Scientist: How does a small helical binder grip a site where tryptophan, leucine, valine and methionine lie among lysines, arginines and acidic loops? It has to cover the greasy groups without leaving charges cut off from water and unpaired.

The target is a YdhG-like domain-containing protein from Bacteroidota: MSKSAYDHDPQSVTEFIRNLHPDFAALTEAIRTAVLETDTLVSEHIKWNSPAFFYNGDMKPFDPKEYKRDILVIHTRKNYALLVFPTGNIIDDRDGVLEGNYADGRRMIRLGSIADLNKNRIALQNVIKDWLAKVEQ

The starting minibinder has 78 residues: SEDVIERILEKIEQENPESALDLLVAAAGLQEDVINAFQNYYMLQSLGNELDSDGLSEEEIEAARAEFVSKLRAAIAQ

Modelled complex:
Amino acid sequence: MSKSAYDHDPQSVTEFIRNLHPDFAALTEAIRTAVLETDTLVSEHIKWNSPAFFYNGDMKPFDPKEYKRDILVIHTRKNYALLVFPTGNIIDDRDGVLEGNYADGRRMIRLGSIADLNKNRIALQNVIKDWLAKVEQ
Amino acid sequence: SEDVIERILEKIEQENPESALDLLVAAAGLQEDVINAFQNYYMLQSLGNELDSDGLSEEEIEAARAEFVSKLRAAIAQ
């Protein structure tokens, strides 16, 4: 029987970031901080071999093939961080920061620097807040 | 069975993850680690198709594929 997939695991995320090239580590840490600061019920672990963030509050039961708790994952790219929201299609993106039109509902934000993050911080946090408002308990 | 695994991989390559997942669950059940490996491979493979030169290497995609196949094969053998 495997462990619950949704245990808060900041140590694994810290270790992952420590092993990145320093330029990517700084950006990833800044994004991590901004995401976690959005709401105390946002938690983190390693999923899909990357830093991933999930809703850690009450929720209706669901099976493993559903992305019900998953908010976003950070994929490191050569020149930017790619934030992937698996169910980004449910988000009312009032600030227009989400990219992509994937049929599976996936949406993305690209952040090339800490300056890009700071410019888009409020919009990123608004996207996360809107996602959280749609959780079914 | 290698035939089932091959069919699942073909559905992933055709960007038909719903059919791939249906076959996976039929063959191996709702096993969380297999499903996570499936999700990882599909996510990287579909992003790699669009963004090959930007920091997702063919090596990362192939490693995710190998991990998925290994876990799927083990789950079917049970």

Colleague: All the structures and binding outcomes we discuss come from computation, not measurement.

Scientist: Do tryptophans in place of the binder's Gln39 and Glu50 make it a weaker binder?

Colleague: Yes, it is predicted to be far weaker. Gln39, on helix 3, hydrogen-bonds to target Trp48 and lies against it and Tyr67, while Glu50, in the following loop, meets target Tyr102. The variant cannot be placed reliably. Excess bulk is plausible, but neither mutation can be singled out.

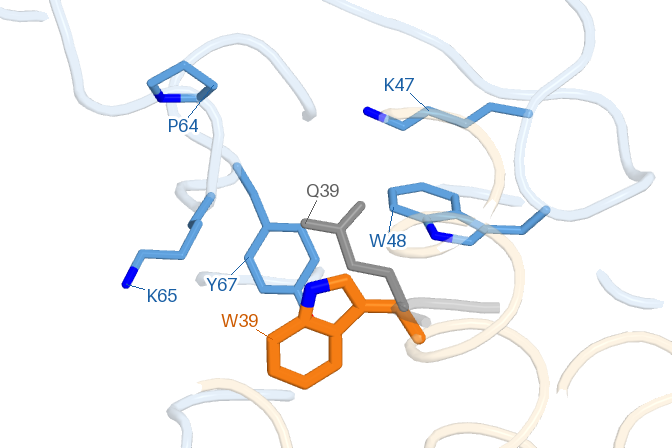
Tryptophan in place of Gln39 near target Trp48 and Tyr67, with the old side chain gray, the new one orange and target residues blue. These views use one predicted model apiece and draw its polar contacts as dashes; only those that persist from model to model count as bonds in the text.

Scientist: How would you classify glutamine in place of Tyr42 with aspartate in place of Leu44: enhancing, neutral or detrimental?

Colleague: Strongly detrimental to predicted affinity, with no dependable binding arrangement. Originally Tyr42 only grazes target Asp104 and Arg106, and Leu44 has no lasting target contact, so contacts explain little. Aspartate, a poor helix former, might destabilize helix 3.

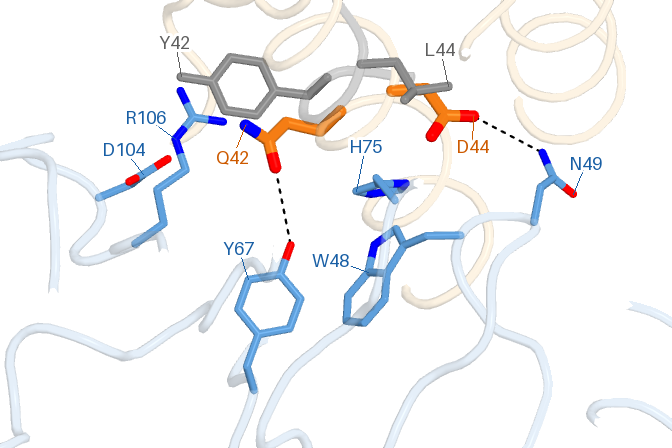
Glutamine in place of Tyr42 and aspartate in place of Leu44, with target Trp48, Asn49, Asp104 and Arg106.

Scientist: In which direction do glutamate in place of Gln39 and asparagine in place of Gly55 push binding?

Colleague: Sharply downward in the prediction, leaving the placement uncertain. Glutamate swaps the neutral amide beside target Trp48 for a charge. Gly55 only brushes target Lys78, but its loop may need glycine's flexibility. Either could matter.

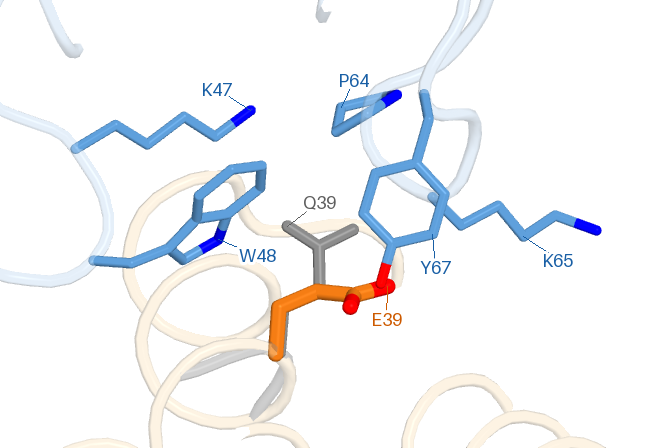
Glutamate in place of Gln39, overlaid on the earlier pose, with target Trp48 and Tyr67.

Scientist: Do arginine in place of Leu21 and proline in place of Glu32 compromise recognition?

Colleague: Yes, modelled recognition suffers badly, and no convincing complex emerges. Leu21, on helix 2, rests against target Lys65, which might repel arginine. Glu32 touches target Ala5 and Pro64, and proline could distort that end of helix 3.

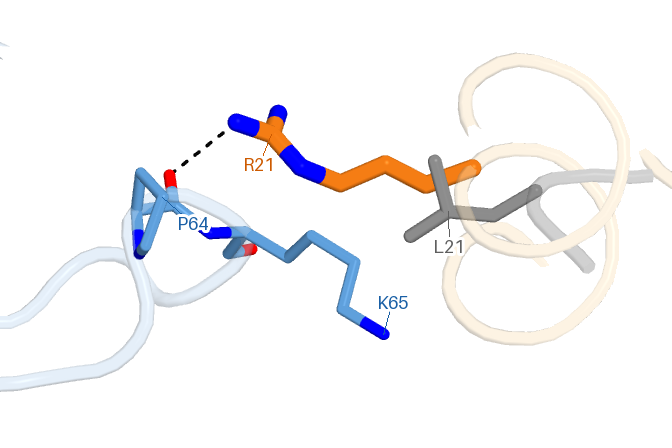
Arginine in place of Leu21, with target Pro64 and Lys65.

Scientist: Can you tell me whether lysine in place of Asn40 with phenylalanine in place of Tyr42 damages the interface?

Colleague: Yes, binding is expected to suffer greatly. Position 40, against target Trp48, gains a long charged chain, and position 42 loses its hydroxyl near target Asp104 and Arg106. Without a trustworthy bound structure, the cause stays open. The starting sequence remains the best design so far.

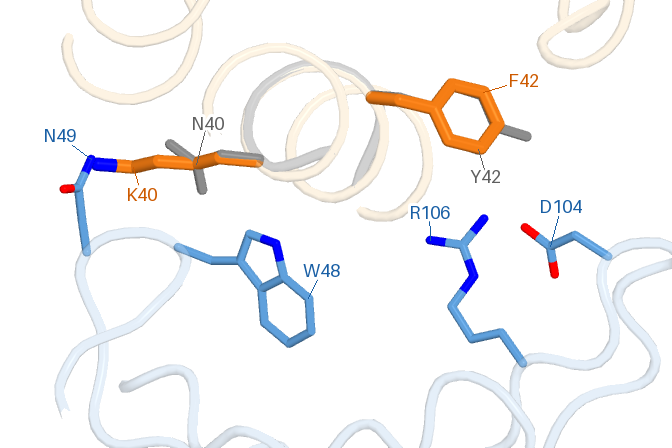
Lysine in place of Asn40 and phenylalanine in place of Tyr42, overlaid on the earlier pose, with target Trp48, Asn49, Asp104 and Arg106.

Scientist: Do tyrosine in place of Glu50 and aspartate in place of Leu51 weaken binding?

Colleague: No, predicted binding is stronger. Where glutamate met target Tyr102, tyrosine lies against target Arg77, Leu82 and Met108 and hydrogen-bonds to Arg110. A ring with a polar tip seems suited to that mixed patch. Position 51 has no persistent contact in either design, though its contribution cannot be separated.

Elsewhere, binder Glu15 forms a salt bridge with target Arg106, and binder Pro17 and Tyr42 engage target Asp104, while binder Gln39 loses contacts with target Trp48. Both loop mutations carry forward in the best design so far.

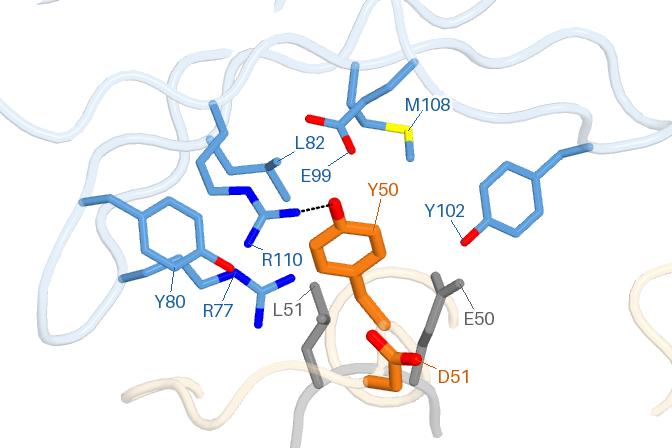
Tyrosine in place of Glu50 and aspartate in place of Leu51, with target Arg77, Leu82, Tyr102, Met108 and Arg110.

Scientist: On that background, is tyrosine in place of Leu47 with tryptophan in place of Tyr50 enhancing, neutral or detrimental?

Colleague: Severely detrimental to computed affinity, with no reliable docking. Leu47, on helix 3, touches target His75 and makes a backbone hydrogen bond to Arg77, while binder Tyr50 bonds to target Arg110. Larger rings may crowd these neighbouring spots, and tryptophan lacks tyrosine's hydroxyl.

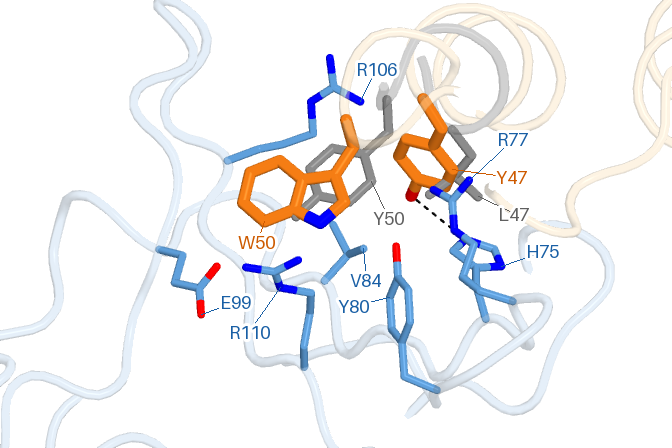
Tryptophan in place of Tyr50 and tyrosine in place of Leu47, with target His75, Arg77 and Arg110.

Scientist: Which way do alanine in place of Asn40 and valine in place of Leu56 move binding?

Colleague: Downward, the predictions say. Alanine still touches target Trp48, while loop position 56 trades target His75 for Arg77. Binder Glu15 and Pro17 lose their partners, although Gln39 regains contacts. The smaller side chains may fit less snugly.

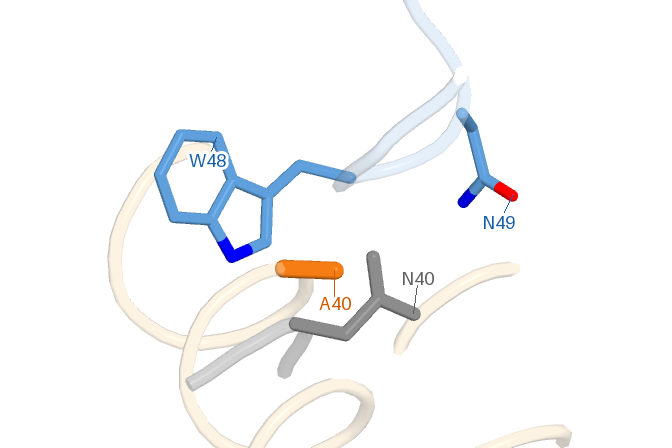
Alanine in place of Asn40, with target Trp48 and Asn49.

Scientist: Does lysine in place of Asn40, on its own, compromise recognition?

Colleague: Yes, predicted recognition is poorer. Lysine keeps the contact with target Trp48 and reaches Asn49, but binder Leu44 loses that same asparagine, and binder Pro17 and Val25 also disengage. New polar contacts elsewhere apparently do not compensate, suggesting that the compact amide fits better.

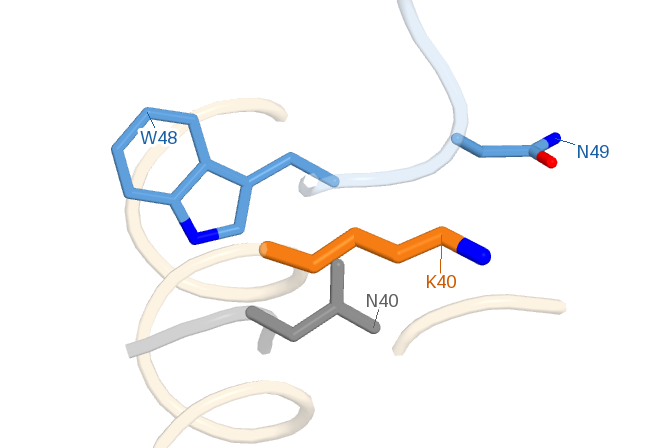
Lysine in place of Asn40, with target Trp48 and Asn49.

Scientist: Would you say valine in place of Leu21 with lysine in place of Ile35 damages the interface?

Colleague: Yes, modelled binding suffers. Both positions still touch target Lys65, and the new lysine on helix 3 hydrogen-bonds to the backbone of target Pro64. Like charges together, or less hydrocarbon cover, may outweigh that bond.

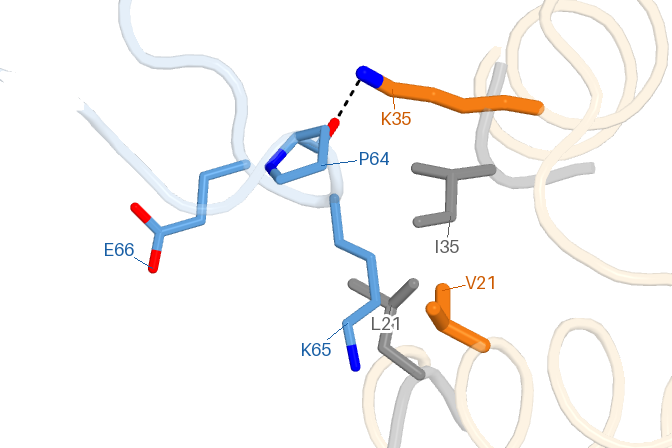
Lysine in place of Ile35 and valine in place of Leu21, with target Pro64, Lys65 and Glu66.

Scientist: Do histidine in place of Tyr42 and glutamine in place of Glu60 make a weaker binder?

Colleague: Yes, weaker by prediction. In the best design so far, Tyr42 hydrogen-bonds to target Asp104 and Arg106, which the shorter histidine scarcely reaches. Position 60, on helix 4, goes from skimming target Asn49 to bonding with the backbone of target Thr76. The lost reach may matter more, though it is not tested alone.

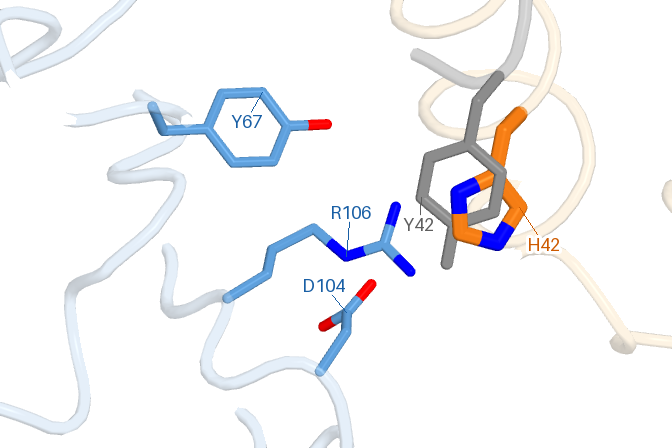
Histidine in place of Tyr42, with target Tyr67, Asp104 and Arg106.

Scientist: How would you class glutamate in place of Ser46: enhancing, neutral or detrimental?

Colleague: Roughly neutral for computed affinity, so serine stays. From helix 3, glutamate forms a salt bridge with target Arg106, which serine hardly touches. However, binder Glu15 and Tyr42 lose their bonds to that arginine, so it seems merely to change partners.

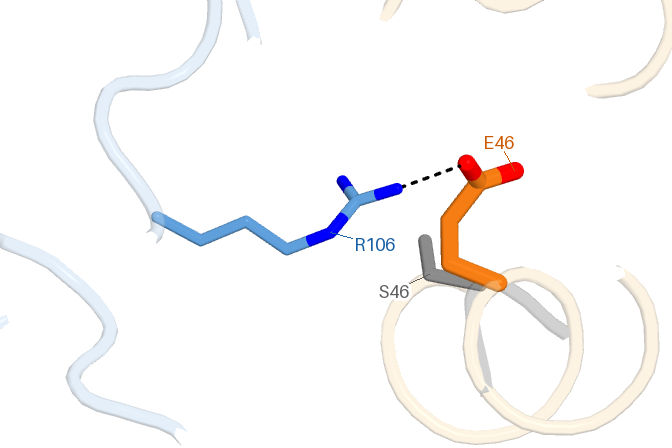
Glutamate in place of Ser46, with target Arg106.

Scientist: In which direction does threonine in place of Asp54 push binding?

Colleague: Downward, as modelled. This loop aspartate lies against target Arg77, whereas threonine makes a backbone hydrogen bond to target Tyr80. The binder shifts, and its Pro17 and Tyr42 lose contacts with target Asp104. The negative charge may help position the loop beside the target's basic residues.

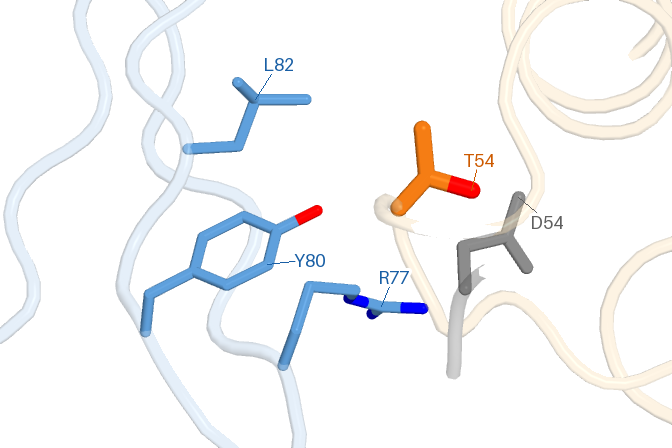
Threonine in place of Asp54, with the old binder overlaid on the new pose beside target Arg77, Tyr80 and Leu82.

Scientist: Does glycine in place of Asp22 compromise recognition?

Colleague: Yes, recognition is expected to decline, although neither residue keeps a contact with the target. Glycine may loosen helix 2, which would fit binder Pro17 and Val25 slipping off target Asp104 and Lys65, respectively.

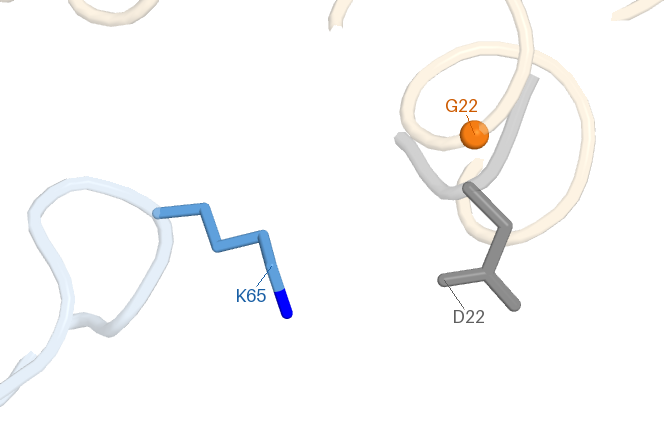
Glycine in place of Asp22, with target Lys65.

Scientist: Can you tell me whether phenylalanine in place of Tyr42 with glutamate in place of Tyr50 harms the interface?

Colleague: Yes, predicted binding suffers. Phenylalanine cannot make tyrosine's hydrogen bonds to target Asp104 and Arg106. Glutamate still touches target Arg77 but gives up Leu82, Met108 and the bond to Arg110. Both losses plausibly contribute.

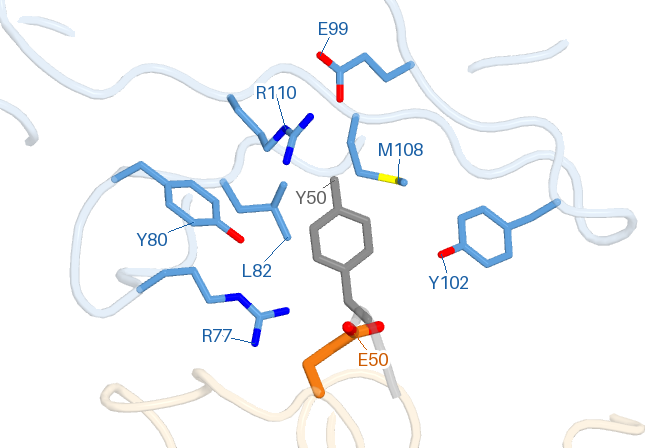
Glutamate in place of Tyr50, with target Arg77, Leu82, Met108 and Arg110.

Scientist: Does leucine in place of Pro17 make this a weaker binder?

Colleague: No, it is predicted to be far stronger, and the mutation is kept. Both residues rest against target Asp104, while binder Tyr42 loses its bond to target Arg106 and binder Leu44 leaves target Asn49, so the contacts do not explain the gain. Leucine may steady helix 2 or fit the surface more closely.

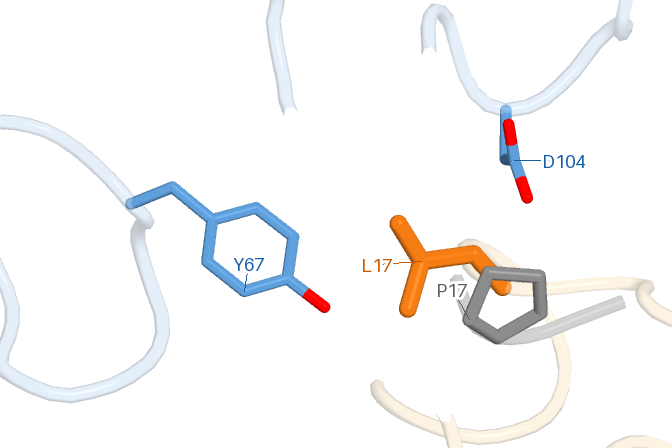
Leucine in place of Pro17, with target Tyr67 and Asp104.

Scientist: Which design comes out best overall?

Colleague: The one combining leucine in place of Pro17, tyrosine in place of Glu50 and aspartate in place of Leu51. Its interface is modelled with confidence, and its predicted binding is far better than at the start.

Its sequence is: SEDVIERILEKIEQENLESALDLLVAAAGLQEDVINAFQNYYMLQSLGNYDDSDGLSEEEIEAARAEFVSKLRAAIAQ

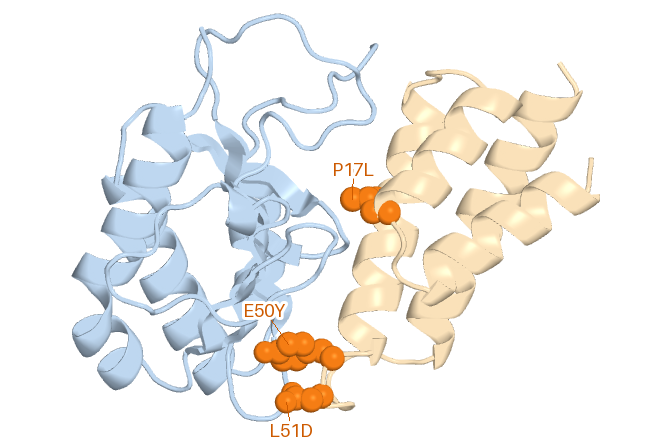
The whole final complex, with the target pale blue, the binder pale orange and side chains that differ from the start as orange spheres.

Scientist: So what does this target want from a binder?

Colleague: The predictions favor aliphatic side chains around target Lys65, supplied by binder Leu21, Val25, Leu30 and Ile35. Along helix 3, they favor the neutral amides Gln39 and Asn40 beside target Trp48, with hydrophobic Met43 against target Trp48 and Val84, and binder Leu47 against target His75. Near target Asp104, they favor binder Leu17 and a hydrogen-bonding tyrosine at 42.

In the binder's loop, they favor Tyr50, which finally covers target Leu82 and Met108 while bonding to Glu99 and Arg110. Acidic groups complement the target's basic residues: binder Glu15 pairs with target Arg106, Asp51 with target Arg110, and Asp54 touches target Lys78.

They argue against lysine at 40, threonine at 54 and glycine at 22, and show no gain from a salt bridge that displaces another. Less certainly, because those mutations come in pairs, they disfavor bulkier rings at 39, 47 and 50, positive charges facing target Lys65, and residues likely to unsettle helix 3.